Scientist: The site on PhoU, a phosphate transport accessory protein from an Acidimicrobiia bacterium, sets a greasy patch of tryptophan, methionine and small hydrophobic residues beside several arginines. How does a 74-residue minibinder cope with both?

The target is: MDIGEPARPVRRAYTGELQAIGELVAQLFALVSESIAAATETFLTGDREMARAVVGRDEEIDELEDRIEQAIERTMLFQAPVAGDFRRLVAALRIVPELERSGDLAEHIASRAARGLGTGLPPVVRGIVQELGDRVAAMWREAADAFEVGDAAAAARIDEADDVVNHLHHRLWDEVAAADLPAVTAMEMALVARFYERLGDHAVHIAERVGVVR

The starting binder is: MSDDDSSSEDERIVIERARIFLDQSDGDDDGDDSNREFRRLADELKRRGLSNEELLRRFKRAVDIVEERRERER

Predicted complex (target, then binder):
Amino acid sequence: MDIGEPARPVRRAYTGELQAIGELVAQLFALVSESIAAATETFLTGDREMARAVVGRDEEIDELEDRIEQAIERTMLFQAPVAGDFRRLVAALRIVPELERSGDLAEHIASRAARGLGTGLPPVVRGIVQELGDRVAAMWREAADAFEVGDAAAAARIDEADDVVNHLHHRLWDEVAAADLPAVTAMEMALVARFYERLGDHAVHIAERVGVVR
Amino acid sequence: MSDDDSSSEDERIVIERARIFLDQSDGDDDGDDSNREFRRLADELKRRGLSNEELLRRFKRAVDIVEERRERER
Repeated sequence: MDIGEPARPVRRAYTGELQAIGELVAQLFALVSESIAAATETFLTGDREMARAVVGRDEEIDELEDRIEQAIERTMLFQAPVAGDFRRLVAALRIVPELERSGDLAEHIASRAARGLGTGLPPVVRGIVQELGDRVAAMWREAADAFEVGDAAAAARIDEADDVVNHLHHRLWDEVAAADLPAVTAMEMALVARFYERLGDHAVHIAERVGVVR
Repeated sequence: MSDDDSSSEDERIVIERARIFLDQSDGDDDGDDSNREFRRLADELKRRGLSNEELLRRFKRAVDIVEERRERER
């Protein structure tokens, strides 16, 4: 070759860094998705040990977020990423805080499960929580898959699913308000309803950012 | 007059709890149990005969107000 290729070792390290960042983001997706599903399960079953495990995962999520952000910052500072790679890194910087916040929401649900909030609720309220959890978990699984393969069509499906979550969120408020619950329990359930609504919002935002990178 | 003062204080407490609620619901803060004033207010309102529906309606309105303020400040 006419040019010696002095950038070959640097280009290989650069590509490896981009791949490593992508793998860390996928790990964070999996961890948050698992936390969401487990938080709903423990909320309805009252399994305190599982609830504490979800709560304990928050530190791992925070550490993974820090690692990803530091890796992106280092890549931007030392590798001067070009147009498409730069856009991917910026998208990841916008997605990662959404993932961390969603982990916090799952932890908030699980901490309330650990205190027994989900036990003793009327069947209609428990049924809505179950459906919210199922739909949010499905949205999050689809958002994770979309990140892996760049599925632009996923954003529209996730947005439609979020409409159902928002409807269930309002239904949950109404049923909690109509139930003869202690005031503190009713207020805590309003918060749980909001946590699920926010989880849906985060999935939509993430899916939108994945679609734009294409 | 004194009813007006108590109502204004109650409204401030509900607004502050709504602020904490939104921070918690955004995942920004898993704060300590700093809602003692709100718990006392909720108990007092229930003693006055307010239903859970009325309590949650007041709380939901406060959340909407705080949320609108946060959006205008962005």

Colleague: Its helix 3 lies across target W173, A177 and M187, helix 2 meets A183, V184 and M187, and helix 1 reaches L191, R194 and R198. All structures and binding outcomes here are computed, not measured.

Scientist: The first mutant has D26F, N52Y and E53L. Binder D26 forms a salt bridge with target R198, N52 hydrogen-bonds to the backbone of target L181, and E53 touches target A177. Is it predicted to bind better than the start?

Colleague: No, worse. It has no reliable pose, so I can't read new contacts or single out an edit.

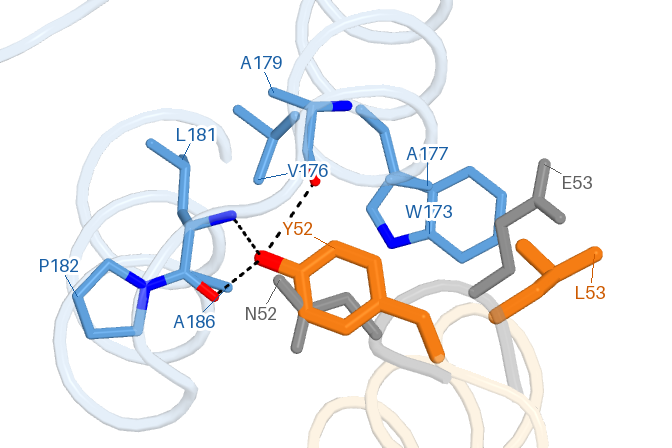
N52Y and E53L near target A177 and L181, with old side chains gray, new ones orange and target residues blue. Throughout, dashed lines are the polar contacts of just the one model drawn; the discussion ignores those that don't recur across predictions.

Scientist: Would L56M with R57T raise or lower binding? In helix 3, L56 rests against target W173, V176, A177, A186 and M187, while R57 has no lasting contact.

Colleague: The prediction is a rise, so both are kept. The pose shifts, M56 trades target M187 for A190, and T57 grazes W173. Flexible methionine may fit this patch better, but either edit could be responsible.

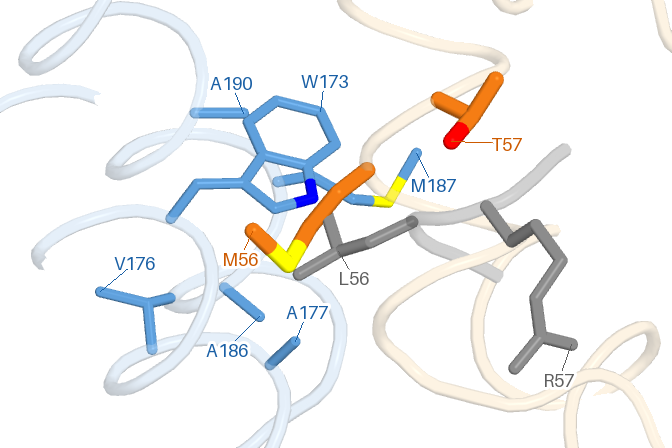
L56M and R57T with target W173, M187 and A190.

Scientist: Binder R17, in helix 1, sits close to target R115. Does R17A bind more poorly than the best design so far?

Colleague: No, it is predicted to bind far more strongly, and it stays. A17 only brushes target M187, but the binder moves and its F21 gains target W173, A190 and R194. Removing repulsion between two positive charges probably lets the helix settle.

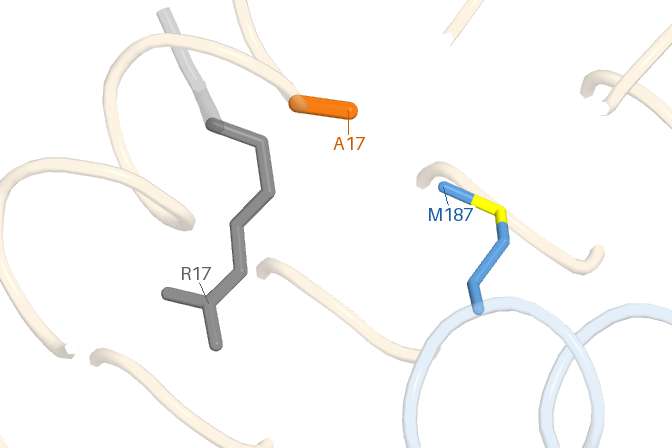
R17A near target M187, with the old binder laid onto the new pose.

Scientist: Binder D26 pairs with target R194 and R198, and D43 in helix 2 skims target V184. Is D26E with D43Q stronger or weaker?

Colleague: Neither, as modelled, so neither edit is kept. Q43 sits against V184, while E26 swaps both salt bridges for a backbone hydrogen bond with target R101. Gains and losses may cancel.

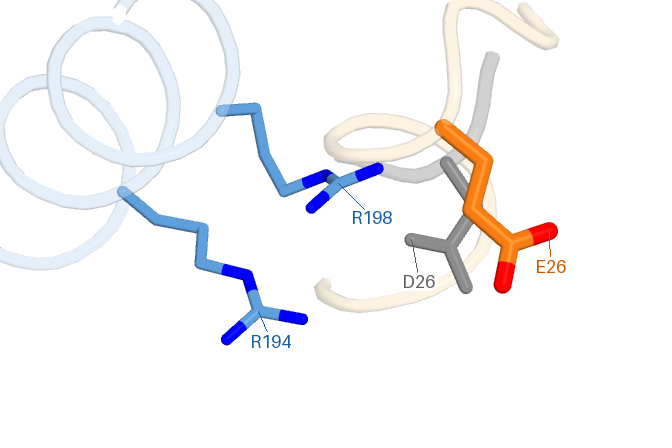
D26E with target R194 and R198.

Scientist: F59 in helix 3 lies against target W173 and M187. Is F59Y a better binder?

Colleague: No, it is predicted to be poorer. Y59 keeps both neighbours, though binder D26 loses its bridge to target R194. I infer that the added hydroxyl is costly to bury in greasy surroundings.

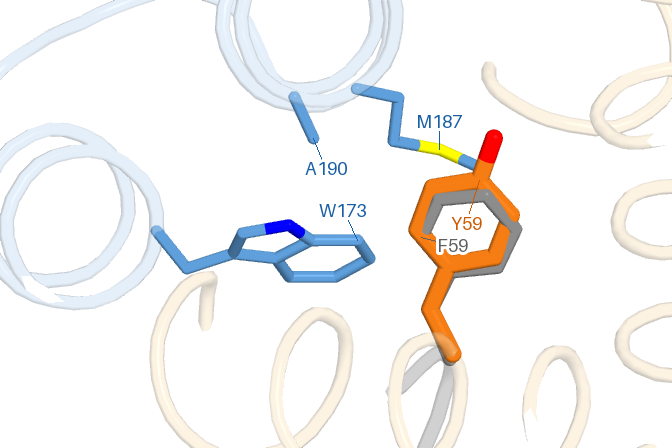
F59Y with target W173, M187 and A190.

Scientist: Now take D30N, L55F and E67L. Binder loop residue D30 bonds with target H108 and R112, near the like-charged E107. In helix 3, L55 touches target M187 and E67 pairs with target R194. Does binding rise or fall?

Colleague: It is expected to fall sharply. N30 loses steady contact, L67 hardly reaches R194, and F55 stays on M187. Losing two salt bridges could explain it, as could the bulkier ring.

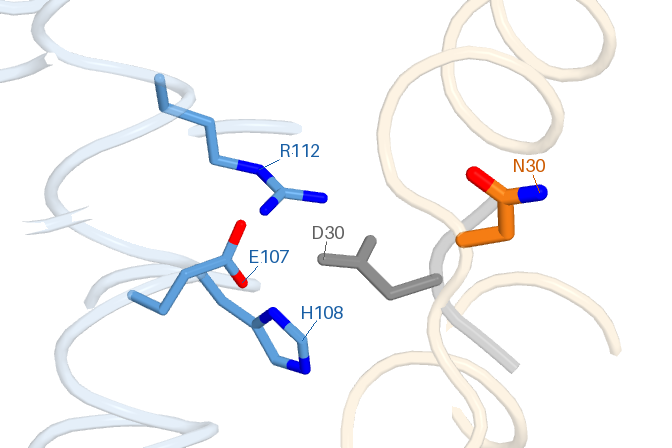
D30N with target E107, H108 and R112.

Scientist: F21 in helix 1 spans target W173, A190, L191 and R194. Is it true that F21I weakens binding?

Colleague: No, predicted binding is comparable, and F21 remains. I21 touches only L191, but the pose shifts and helix 2 gains contacts with target A183 and V184, which may compensate.

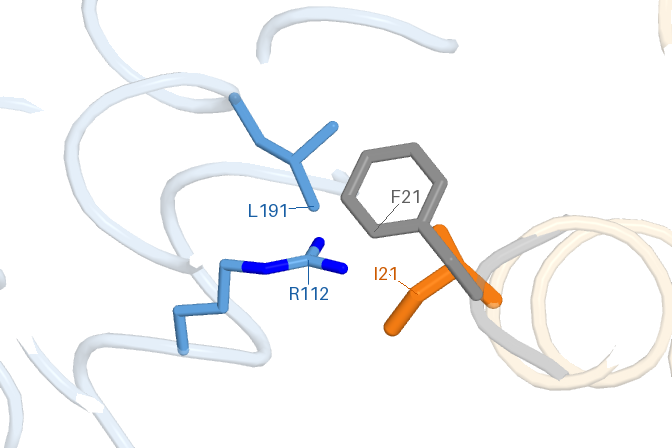
F21I near target R112 and L191, with the old binder laid onto the new pose.

Scientist: Which describes K46Q, L55I and F59L together, stronger or weaker? K46 in helix 2 touches target A183, L55 touches target M187, and F59 meets both M187 and W173.

Colleague: Stronger, by the prediction, and all three join the best design so far. Those contacts persist, Q46 adds a hydrogen bond to the A183 backbone, and binder N52 and E53 gain target A177. The new bond or a snugger helix 3 may be the reason, but no edit is isolated.

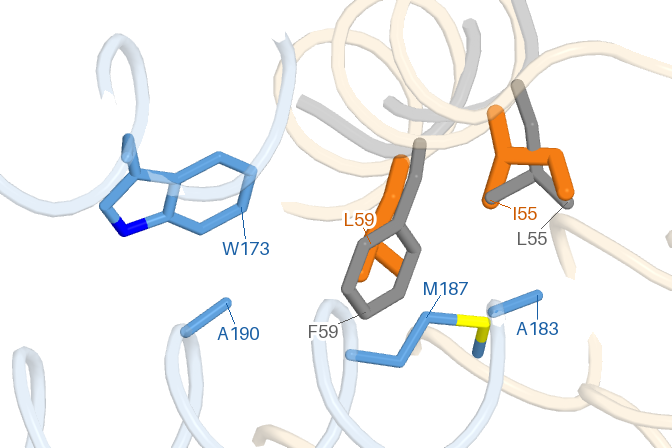
F59L and L55I with target W173 and M187.

Scientist: R58 in helix 3 makes no regular contact with the target. Is R58K better?

Colleague: No, they compute as on par, so R58 stays. Lysine makes no regular contact either and keeps the charge, so the target presumably sees little change.

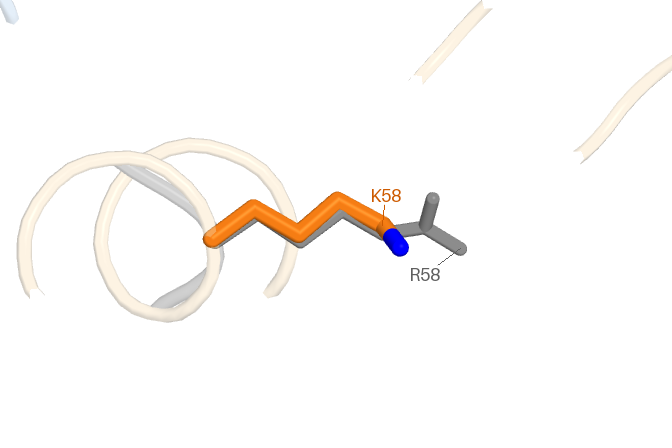
R58K, with no target residue near enough to draw.

Scientist: Would D30L with M56W raise or lower binding? Binder D30 touches target H108 near E107, and M56 covers target W173, A177, A186, M187 and A190.

Colleague: It is predicted to lower it greatly. L30 comes away from the target, W56 misses A186 and M187, and binder L59 loses W173. The rigid indole may be too large to nestle here, though the loop edit could contribute.

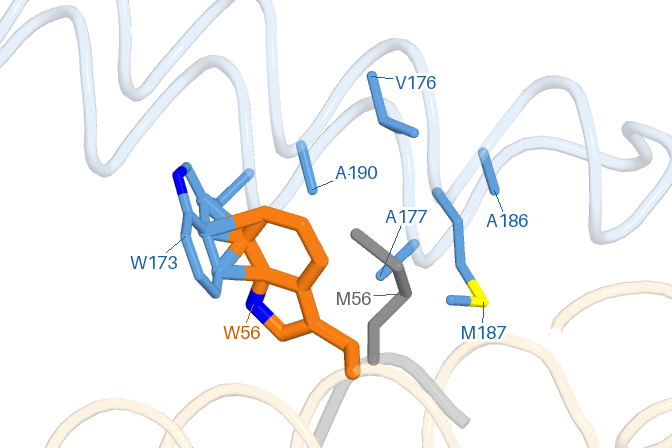
M56W with target W173, A177, A186, M187 and A190.

Scientist: M56Q alone replaces that same methionine on the hydrophobic patch. Does it bind more poorly?

Colleague: Yes, far more poorly in the prediction. Q56 hydrogen-bonds to the backbone of target A177 and A179, the pose shifts, and binder F21 loses target W173 and R194. Glutamine is close to methionine in size, which suggests that polarity is the problem and that hydrogen bonds can't replace this packing.

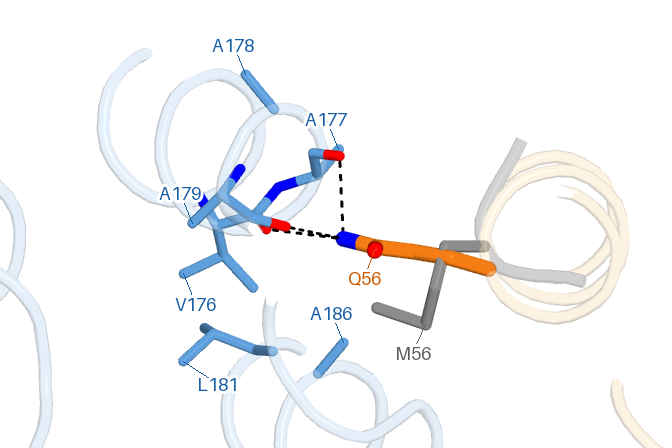
M56Q near target A177 and A179, with the old binder laid onto the new pose.

Scientist: Binder M56 and L59 both lean on target W173 and M187. Is M56V with L59T stronger or weaker?

Colleague: Weaker, as modelled. In a shifted pose, V56 touches target W173, V176 and A177, and T59 moves to target A190 and L191. Neither reaches M187, perhaps because both are shorter, and threonine also adds a hydroxyl.

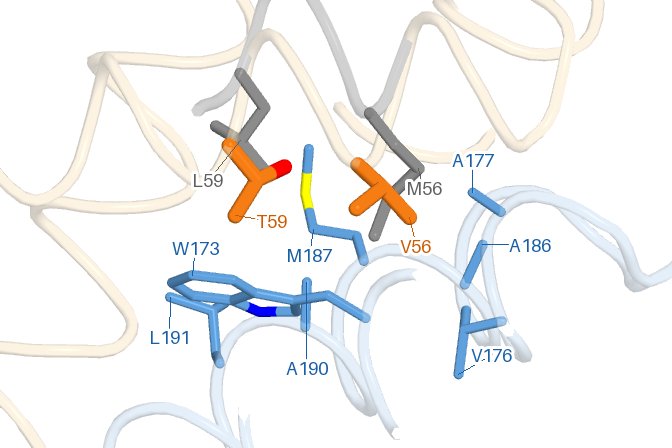
M56V and L59T with target W173, M187, A190 and L191.

Scientist: L22 in helix 1 only grazes target R194. Does L22V beat the best design so far?

Colleague: No, they are predicted to be level, so L22 stays. V22 has no lasting contact. Binder S25 loses its hydrogen bond to R194 while E67 gains a bridge to target R198, possibly an even trade.

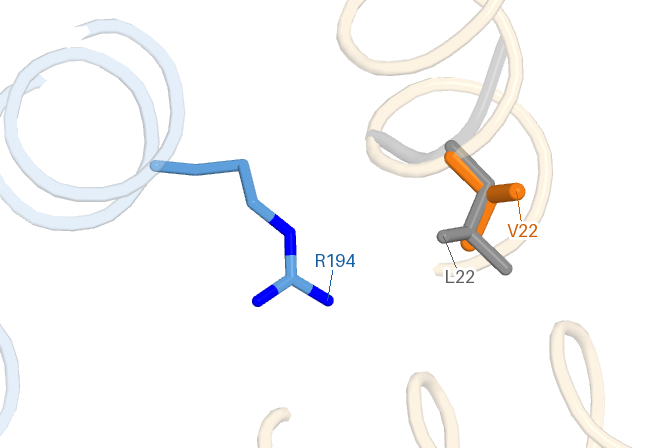
L22V with target R194.

Scientist: Would D26E with D30S move binding up or down? Binder D26 bridges to target R194 and R198, and D30 lies against target H108, near E107.

Colleague: Neither is expected, and both are set aside. E26 just brushes target R101, and S30 has no steady partner. Apparently neither aspartate is essential, which hints that the accompanying edits drove the losses in the earlier D30 mutants.

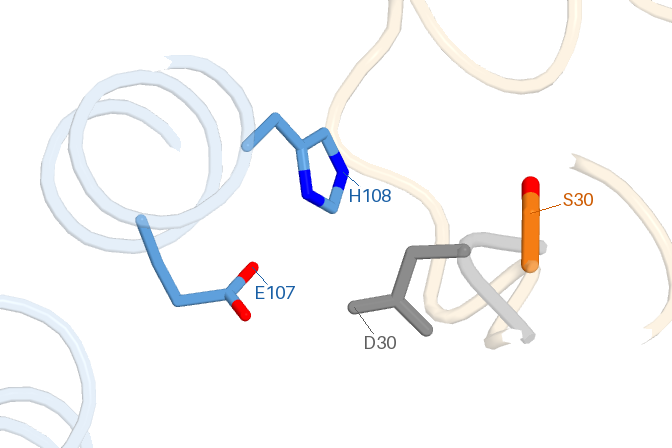
D30S with target E107 and H108.

Scientist: Suppose D26E replaces that bridging aspartate alongside A42G. A42 in helix 2 touches target V184 and M187. Is this mutant poorer?

Colleague: No, computed binding is similar, and nothing is carried forward. E26 makes a backbone hydrogen bond with target R101, and G42 skims target A183 and M187. New contacts from binder Q24 to target H108 and F195 may offset the lost packing.

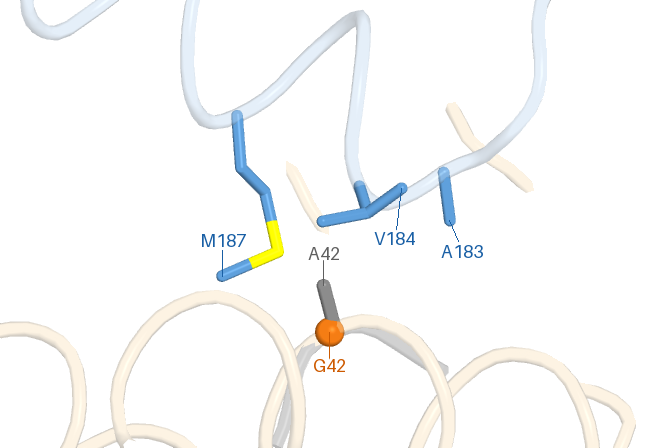
A42G with target A183, V184 and M187.

Scientist: Is the mutant with A17M, I55L and K60M stronger or weaker? Binder A17 brushes target M187, I55 rests on it, and K60 in helix 3 lies on target W173.

Colleague: Neither; it is predicted to be equivalent and isn't adopted. M17 and L55 touch M187, and M60 spreads over target W173, A190, L191 and R194. But the pose shifts and binder F21 loses W173, A190 and R194, so the new packing seems just to replace the old.

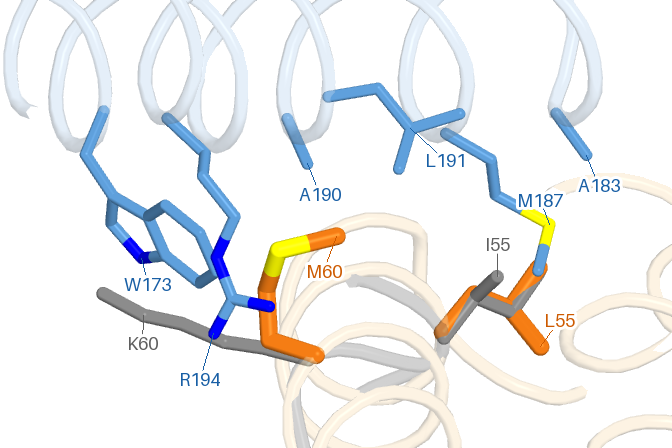
K60M and I55L near target W173, M187 and R194, with the old binder laid onto the new pose.

Scientist: Do R39Y, Q46Y and L59T make a better binder? R39 in helix 2 touches target V184 and pairs with E188, though close to R115. Binder Q46 bonds to the backbone of target A183, and L59 meets target W173 and M187.

Colleague: No, they are predicted to make a much poorer one. Y39 touches V184 and M187 but holds E188 by a hydrogen bond instead of a salt bridge. Y46 loses steady contact, and T59 loses W173. These losses plausibly add up.

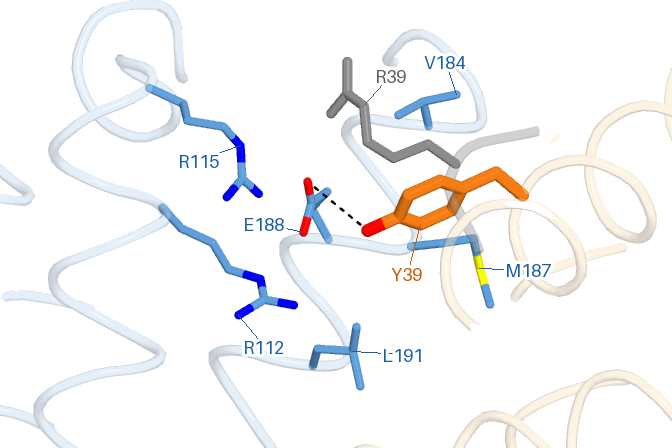
R39Y with target R115, V184, M187 and E188.

Scientist: Which design comes out best overall?

Colleague: The one with R17A, K46Q, L55I, L56M, R57T and F59L. It is predicted to bind far better than the start, with a confidently modelled interface.

Its sequence is: MSDDDSSSEDERIVIEAARIFLDQSDGDDDGDDSNREFRRLADELQRRGLSNEEIMTRLKRAVDIVEERRERER

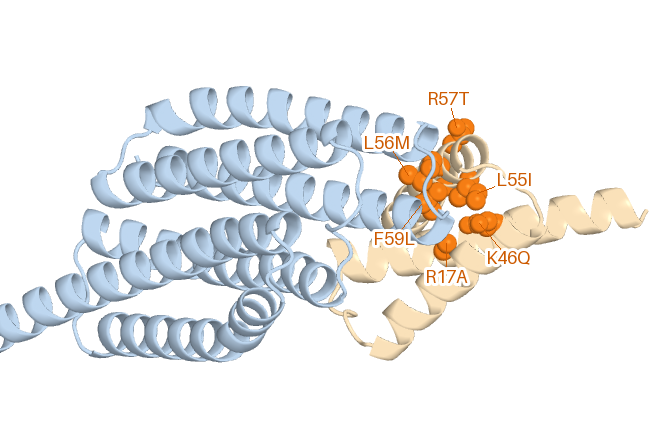
The final complex, with the target pale blue, the binder pale orange and side chains that differ from the start as orange spheres.

Scientist: So what does this target want from a binder?

Colleague: The predictions favor nonpolar side chains of moderate size over target W173, A177, M187 and A190. Binder M56 is central, supported by I55, L59, F38 and F21, though isoleucine is tolerated at 21. They also favor an uncharged residue at binder 17, where arginine lies near target R115.

Around that core, the favored design pairs binder Q46 and N52 with the target backbone, R39 with target E188, and D26 and E67 with target arginines, though D26's bridges appear dispensable. The predictions argue against arginine at 17, a polar amide at 56 and a hydroxyl at 59. Less certainly, since other edits come with them, they also disfavor very bulky or short side chains at 56.